# Fitting a minibinder to an Actinomycetes ATPase

The site on this Actinomycetes ATPase poses a problem of mixed chemistry. Its loops carry hydrophobic side chains among polar ones, while a helical stretch combines glycines with glutamines and an aspartate. A binder has to cover nonpolar surface without stripping water from polar groups and leaving them unpartnered.

Target sequence: MSTPASIPVISGTVTVDVPLEHAFKFFTESFGSWWPTVFHIGQVDMADGVIEPREGGRWFEKGVDGSECDWGRVIAWDPPNKIVLTWQINGMFAFDADPDHASEIEIRFAPEGPDQTKVDVEHRNIERLVQGQGVYDGINQGGGWQANLDAYAAALANK

Starting minibinder, 63 residues: MRKLSEAEIKIMAFLVRRYNKAQGIDLDGVDDEAIAEAFRKVQAKGKYEDEEDFFRQVRRELQ

The predicted pose of the binder on its target:
């Protein structure tokens, strides 16, 4: 019996020069201020992005016309150490509400000193998405989650 | 419909080329912008049965 190749985890890491609670707060409460807006799903230009600060919350973008476009859900909320989000946008750029088709993104925050924090991202279970291999390839074509973490770190460094 | 960004064009074209290549169809001679526009037209209409039908419609837009 052969095991077909699974879709690999997409990982990223940065170290930022802020305390743990600051890194977590900026990542989550200021999500819309650091997310690269060229990487969005909605039908109109992105004006903001929101991670609702609770398990069961929404992860979504706001368009310039007031429309909302869900990306996924918050499935674990453990401040200031960890959040887990679902990514539910498939390879046709469409939100799929079926929980069996949701991929997961875990973001972990760990202190590396009183004023320094390591932030790790793991995007897993991408094979659950319709056209999951296409989603994986598309994410990597865009620089992967590392590119998003680099934008996060740059925004923090810009005070 | 909003104008596609350079990043969106690259990603959409990549997904279409990858899907077609798996079907034995080579789109190397087609511009990324043309592919991305076709992708966006099918996406915006939202009238497809499944992923196979989606990408078949994208190819049709390129004809």

All structures and outcomes here are predictions from a structural model, plausible but untested by experiment. Each candidate applies script-chosen substitutions to the working design, the best binder so far. Substitutions always refer to the binder, and target residues are labelled as such.

## 1. S5A+A7I+F39W+E51D

These substitutions span the opening loop and all three helices. The starting design has no reliable placement on the target, so the old residues have no assignable contacts. Predicted affinity decreases, and the starting design stays. The candidate cannot be placed reliably either, leaving the result unexplained.

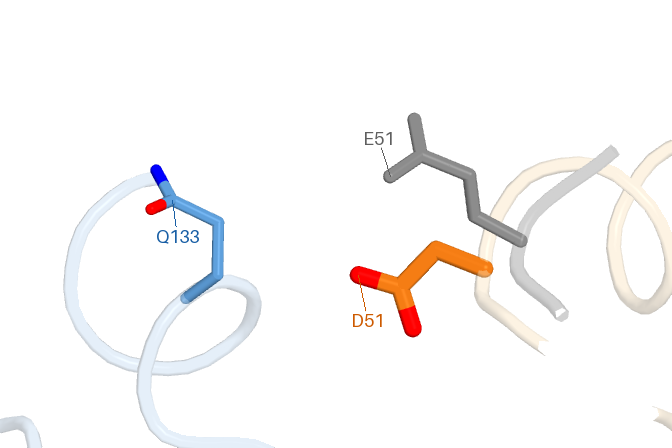
E51D near target Q133, with the old binder laid onto the new pose; in close-ups the old side chain is gray, the new one orange and target residues blue. Here and below, any dashes link polar atoms that lie close in one sampled model; a bond that most other predictions lack is treated as absent in the text.

## 2. A22E+E51A

A22 lies in helix 1 and E51 in helix 3, both still without defined partners. Predicted affinity increases, and this becomes the working design. A51 rests against target M92 and Q131, while E22 makes no lasting contact. A small nonpolar residue plausibly suits the methionine better than a carboxylate does, although neither substitution is tested alone.

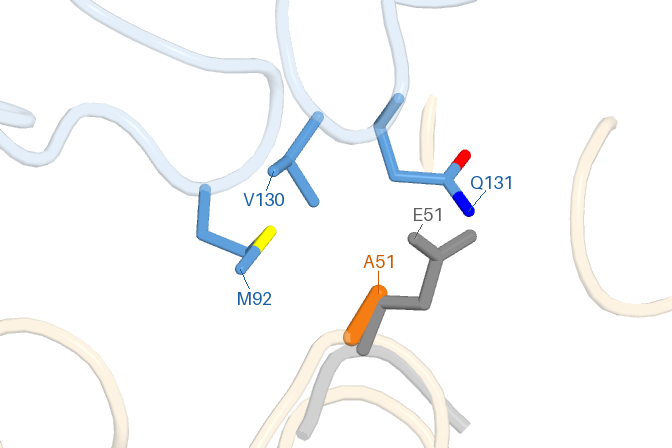
E51A with target M92, V130 and Q131.

## 3. R40D+F54M

R40 in helix 2 grazes target Q43, and F54 in helix 3 lies against target M92. Predicted affinity decreases sharply, so the pair is dropped. The binder no longer docks in a definite way. Either the charge reversal or the loss of a ring beside the methionine could be responsible.

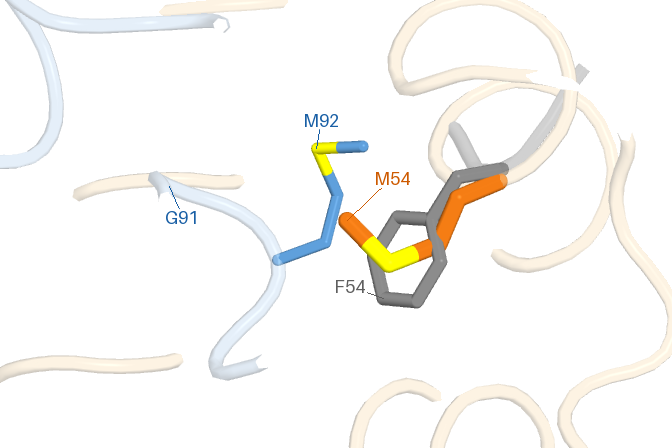
F54M with target G91 and M92, the candidate laid onto the earlier design's pose.

## 4. R18F

R18 in helix 1 touches target Q133 and forms a salt bridge with target D137. With phenylalanine, predicted affinity decreases, and the working design stands. The candidate has no dependable placement. A large, rigid hydrophobe is probably a poor match for these polar neighbours.

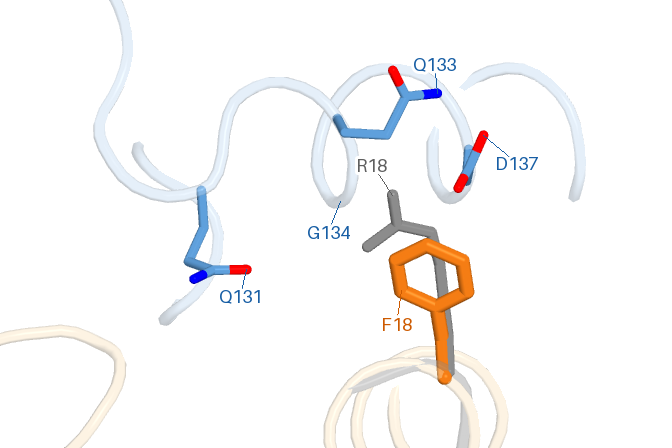
R18F with target Q131, Q133, G134 and D137, overlaid on the earlier design's pose.

## 5. F14K+A51V

F14 in helix 1 covers target D137 and Q141, while A51 meets target M92 and Q131. Predicted affinity decreases, and neither substitution is kept. No clear binding mode emerges. Branched valine may crowd the methionine, or lysine may be costly to bury, but the two effects cannot be separated.

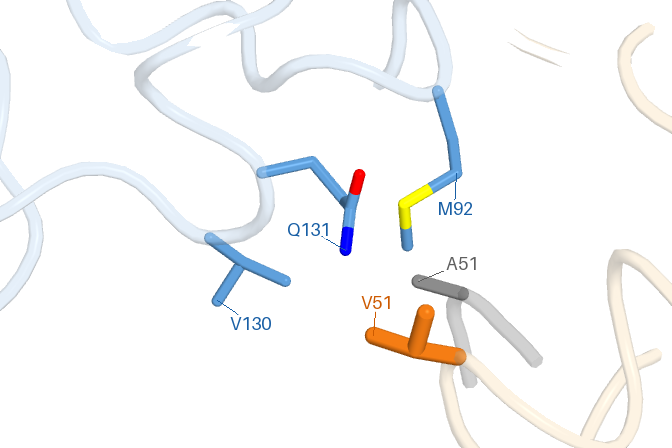
A51V with target M92, V130 and Q131.

## 6. A7L+R18S

Early in helix 1, A7 only brushes target V38 and F39, and farther along R18 pairs with target D137. Predicted affinity increases, and both substitutions are carried forward. L7 packs against target V38, F39 and G142, whereas S18 has no persistent partner. Leucine's longer reach into a hydrophobic patch may contribute, and in this combination the salt bridge is dispensable.

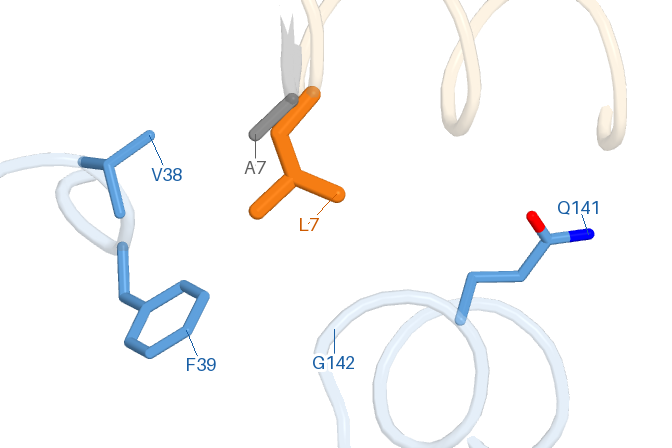
A7L with target V38, F39, Q141 and G142.

## 7. F39I+F54L

The binder's F39, in helix 2, lies against target M92 and F93, and its F54 shares that methionine. The result is a large decrease in predicted affinity, so both rings stay.

Neither replacement holds a contact, and the binder shifts. Its M1, I11 and L15 pick up target F93, Q141 and G91 respectively, while R2 leaves target V44, L7 leaves target G142 and I11 leaves target F93. Hydrophobicity alone seems insufficient: the rings may help seat the whole binder.

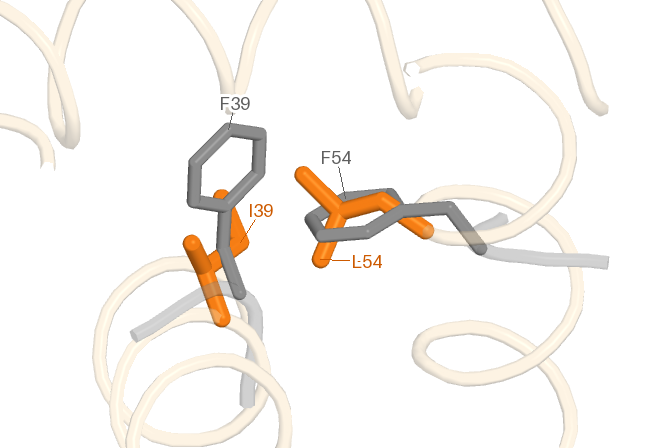
F39I+F54L, with the old binder laid onto the new pose and no target residue close enough to draw.

## 8. I11V

I11 in helix 1 sits against target F93 and G138. Removing one carbon increases predicted affinity, and V11 joins the working design. It keeps both contacts and adds target F39. Binder S5 and E8 also reach target V38, and E8 meets target F39. Because glycine has no side chain, a shorter residue opposite it probably lets the helix settle closer.

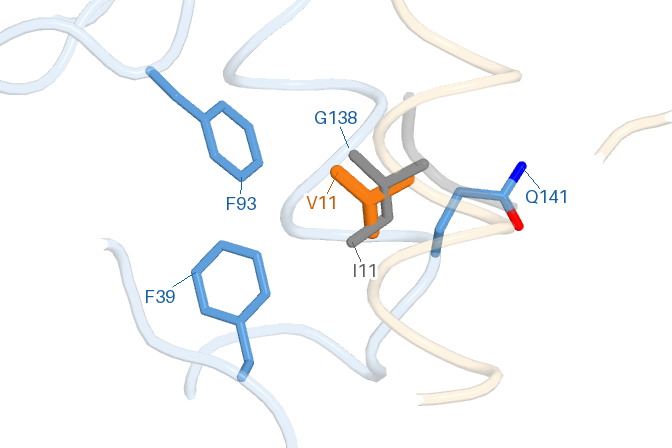
I11V with target F39, F93, G138 and Q141.

## 9. D31S

D31 occupies a binder loop and has no regular contact with the target. Predicted affinity decreases, so aspartate remains. S31 finds no partner either, yet binder R2 and S5 lose their hydrogen bonds to the backbone of target H40 and V38. The effect appears indirect, and the contacts do not reveal how it arises.

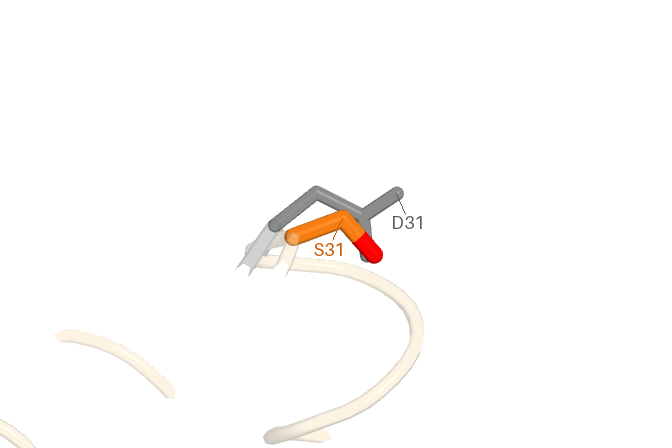
D31S, with no target residue near enough to draw.

## 10. S5N+F14A+Q43K+Q57R

Binder S5 hydrogen-bonds to the backbone of target V38, and binder Q43, in helix 2, to that of target F93. F14 covers target D137 and Q141, while Q57 in helix 3 has no stable partner. Together the substitutions increase predicted affinity, and all are adopted.

The new residues keep their predecessors' contacts. Elsewhere, binder R2 trades backbone hydrogen bonds with target H40 and G42 for one with target Q43 and a salt bridge to target D45, and L7 gains packing on target V38. This rearrangement may explain the gain, but no single substitution can be credited.

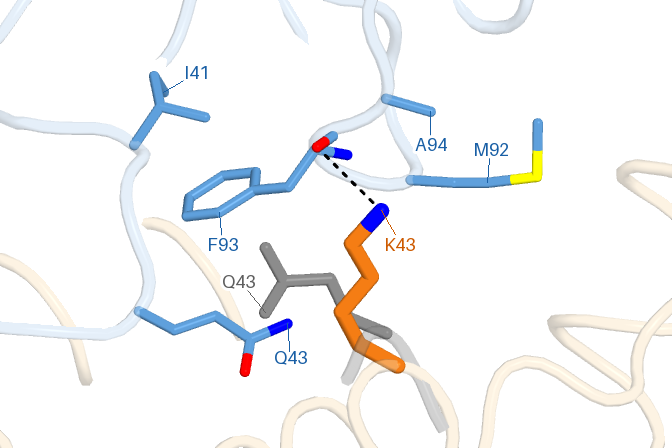
Binder Q43K with target I41, Q43, M92, F93 and A94.

## 11. K10A

K10 in helix 1 leans on target Q141. Shortening it decreases predicted affinity, and lysine is retained. A10 still touches the glutamine, so the contacts offer little explanation. Lysine's length or charge may supply something a methyl group cannot.

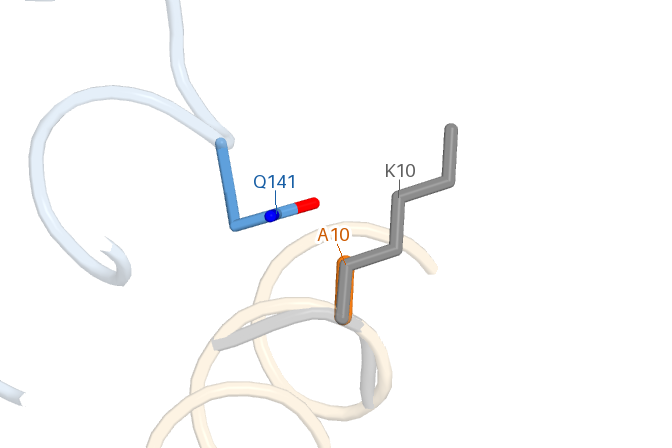
K10A beside target Q141.

## 12. K10H

The same lysine, against target Q141, now becomes histidine. Predicted affinity decreases steeply, and the candidate is set aside. H10 keeps the contact and the backbone of binder L15 gains a hydrogen bond to target Q131, but A14 loses target D137. A mostly neutral ring that is less favourable in helices may disturb how helix 1 lies.

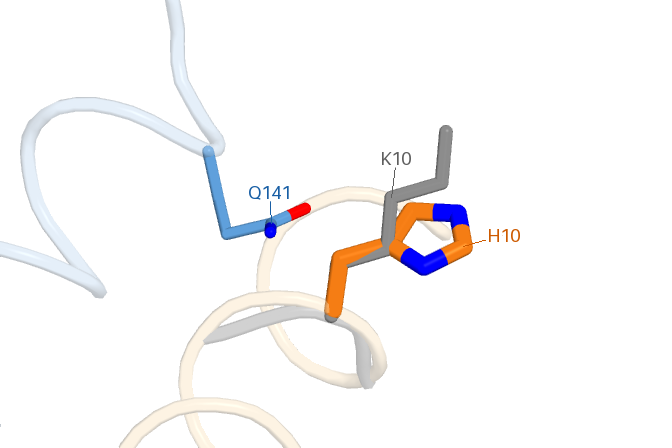
K10H beside target Q141.

## 13. R2K+L7F+F39L+A51L

R2, in the opening loop, engages target Q43, V44 and D45, and L7 contacts target V38, F39, Q141 and G142. Binder F39 and A51 both meet target M92, the former also touching target F93. Predicted affinity decreases, and nothing is carried forward.

K2 keeps arginine's neighbours without its hydrogen bond or salt bridge. F7 lacks the contact with target Q141, and L39 only skims target F93. L51 adds target V130 and Q131, but binder F55 loses that glutamine and K10 loses target Q141. The new contacts apparently fail to offset these losses.

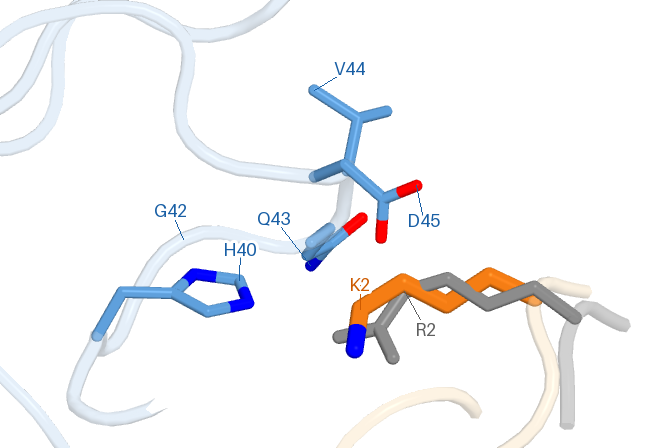
R2K with target H40, G42, Q43, V44 and D45.

## 14. S18T

In the current working design, S18 hydrogen-bonds to the backbone of target G134. Predicted affinity is essentially unchanged, and serine stays. T18 touches target Q133 and G134 and hydrogen-bonds to target D137, which binder A14 no longer contacts. This looks like an even trade between small hydroxyl side chains.

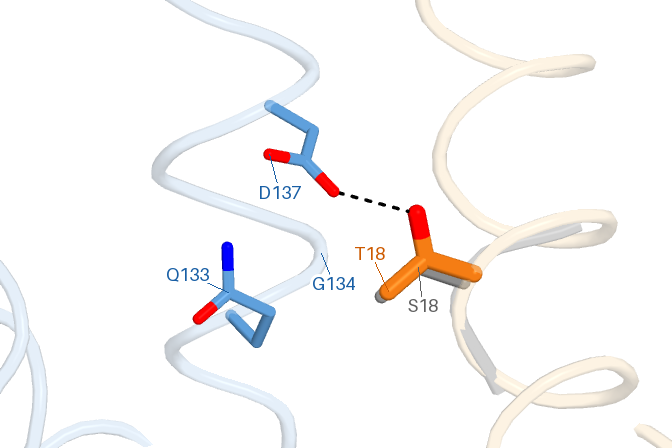
S18T with target Q133, G134 and D137.

## 15. A14E+E22G+F39I+D50Y

A14 contacts target D137 and Q141, and binder F39 contacts target M92 and F93. E22 lightly touches target Q131 and Q133, as loop residue D50 does target M92. Predicted affinity decreases greatly, leaving the working design in place. The model finds no convincing placement. Possible causes include repulsion between E14 and target D137, a helix loosened by glycine, and the missing ring at binder position 39.

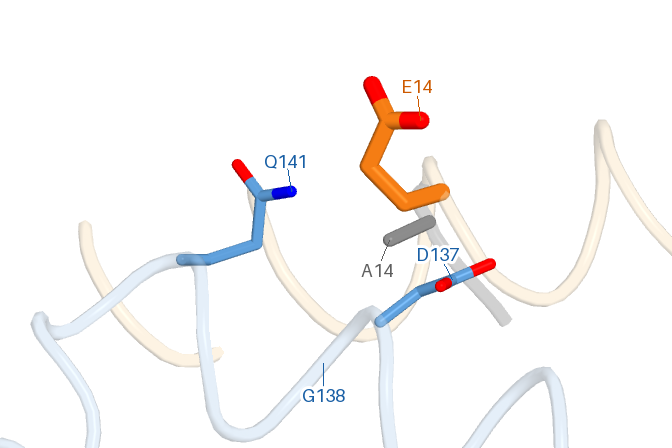
A14E with target D137, G138 and Q141, overlaid on the earlier design's pose.

## 16. F39Y

Binder F39, against target M92 and F93, gains a hydroxyl group. This alone decreases predicted affinity sharply, so phenylalanine is kept. The candidate loses its defined binding mode. The nonpolar contact probably offers the hydroxyl too little room or no hydrogen-bond partner.

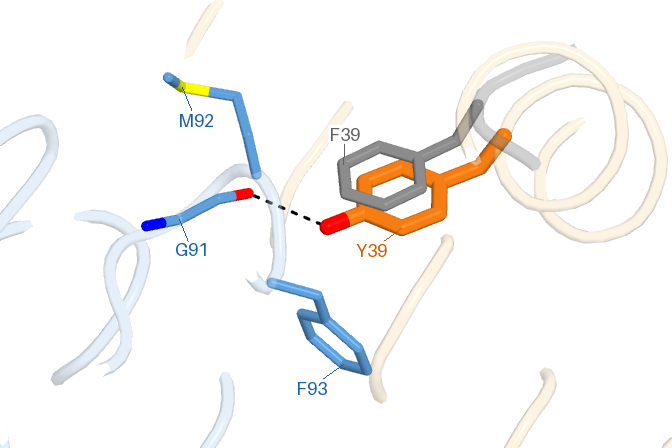
Binder F39Y with target G91, M92 and F93.

## 17. R2N+N5M+M12I+E22S

R2 and N5 hydrogen-bond to the backbone of target Q43 and V38, and R2 also pairs with target D45. M12 in helix 1 touches target F93, while E22 grazes target Q131 and Q133. A large decrease in predicted affinity follows, and the candidate is discarded.

Of the new residues, only I12 holds a contact, still with target F93. Binder S18 and K43 gain interactions, but E8 loses its hydrogen bond to target H40, V11 leaves target F93 and L7 leaves target Q141. Releasing the opening loop may loosen the adjoining helix.

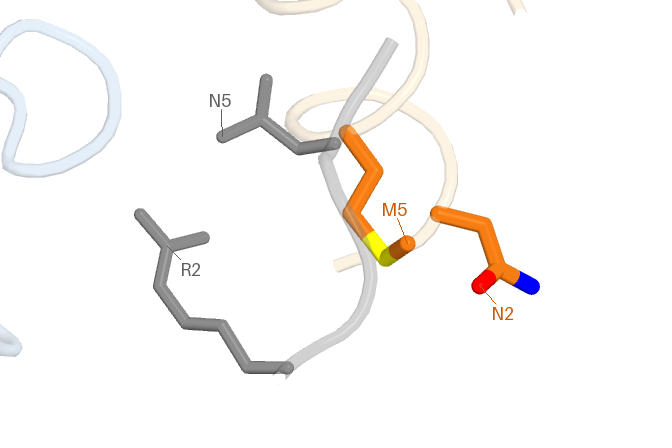
R2N+N5M, with the old binder laid onto the new pose and no target residue close enough to draw.

## 18. F54I

F54, which lies against target M92, is now replaced on its own. Predicted affinity decreases substantially, and the ring stays. I54 still reaches the methionine, but binder Y48 loses it and binder F55 loses target Q131. The phenylalanine probably helps position these aromatic neighbours as well as making its own contact.

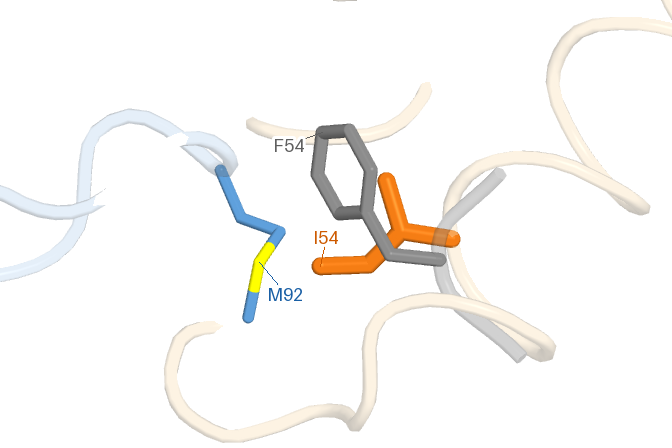
F54I beside target M92.

## 19. L7R+F39R

L7 covers the patch around target V38 and F39, while binder F39 covers target M92 and F93. With arginine at both positions, predicted affinity decreases strongly, and neither is adopted. No reliable complex emerges, likely because charged groups are expensive to bury against nonpolar surfaces.

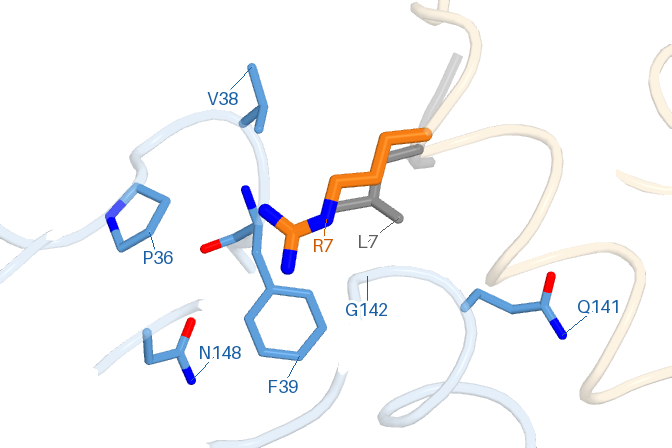
L7R with target P36, V38, F39, Q141, G142 and N148, overlaid on the earlier design's pose.

## The resulting design

Candidate 10 is the best overall, with predicted affinity far above that of the start and a confidently modelled interface. It carries S5N+A7L+I11V+F14A+R18S+A22E+Q43K+E51A+Q57R.

Final sequence: MRKLNELEIKVMAALVRSYNKEQGIDLDGVDDEAIAEAFRKVKAKGKYEDAEDFFRRVRRELQ

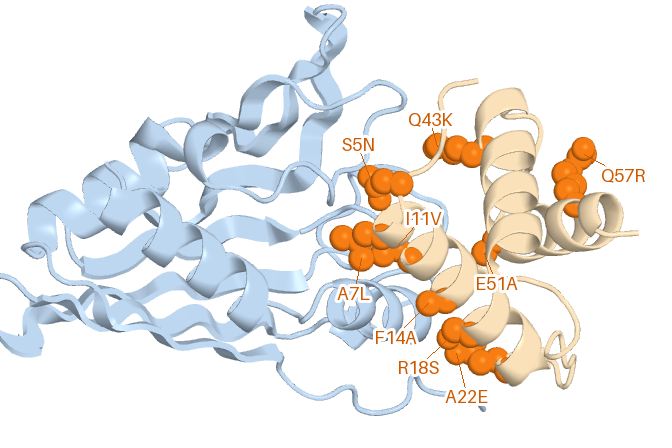
The whole final complex, with the target pale blue, the binder pale orange and side chains that differ from the start as orange spheres.

## What this target wants from a binder

The predictions favor a largely aromatic cradle around target M92 and F93. Binder F39, Y48, A51, F54 and F55 surround the methionine, while V11, M12, L15, F39 and K43 meet the phenylalanine. Binder positions 39 and 54 do best as phenylalanine, since even tyrosine at 39 or isoleucine at 54 is very costly. Alanine suits position 51, though it is tested only in combinations.

Along helix 1, the predictions favor leucine at 7 against target V38 and F39, a compact valine at 11 opposite target G138, and lysine at 10 beside target Q141. Alanine suffices at 14, and serine or threonine serves at 18.

Polar contacts complete the modelled interface. Binder R2 reaches both the target backbone and target D45, binder N5 and K43 hydrogen-bond to the target backbone, and E8 bonds to target H40.

The predictions argue against putting charge on the hydrophobic patches, placing a bulky ring at binder position 18, or removing the opening loop's hydrogen bonds. They also caution against treating a residue without target contacts, such as binder D31, as free to change.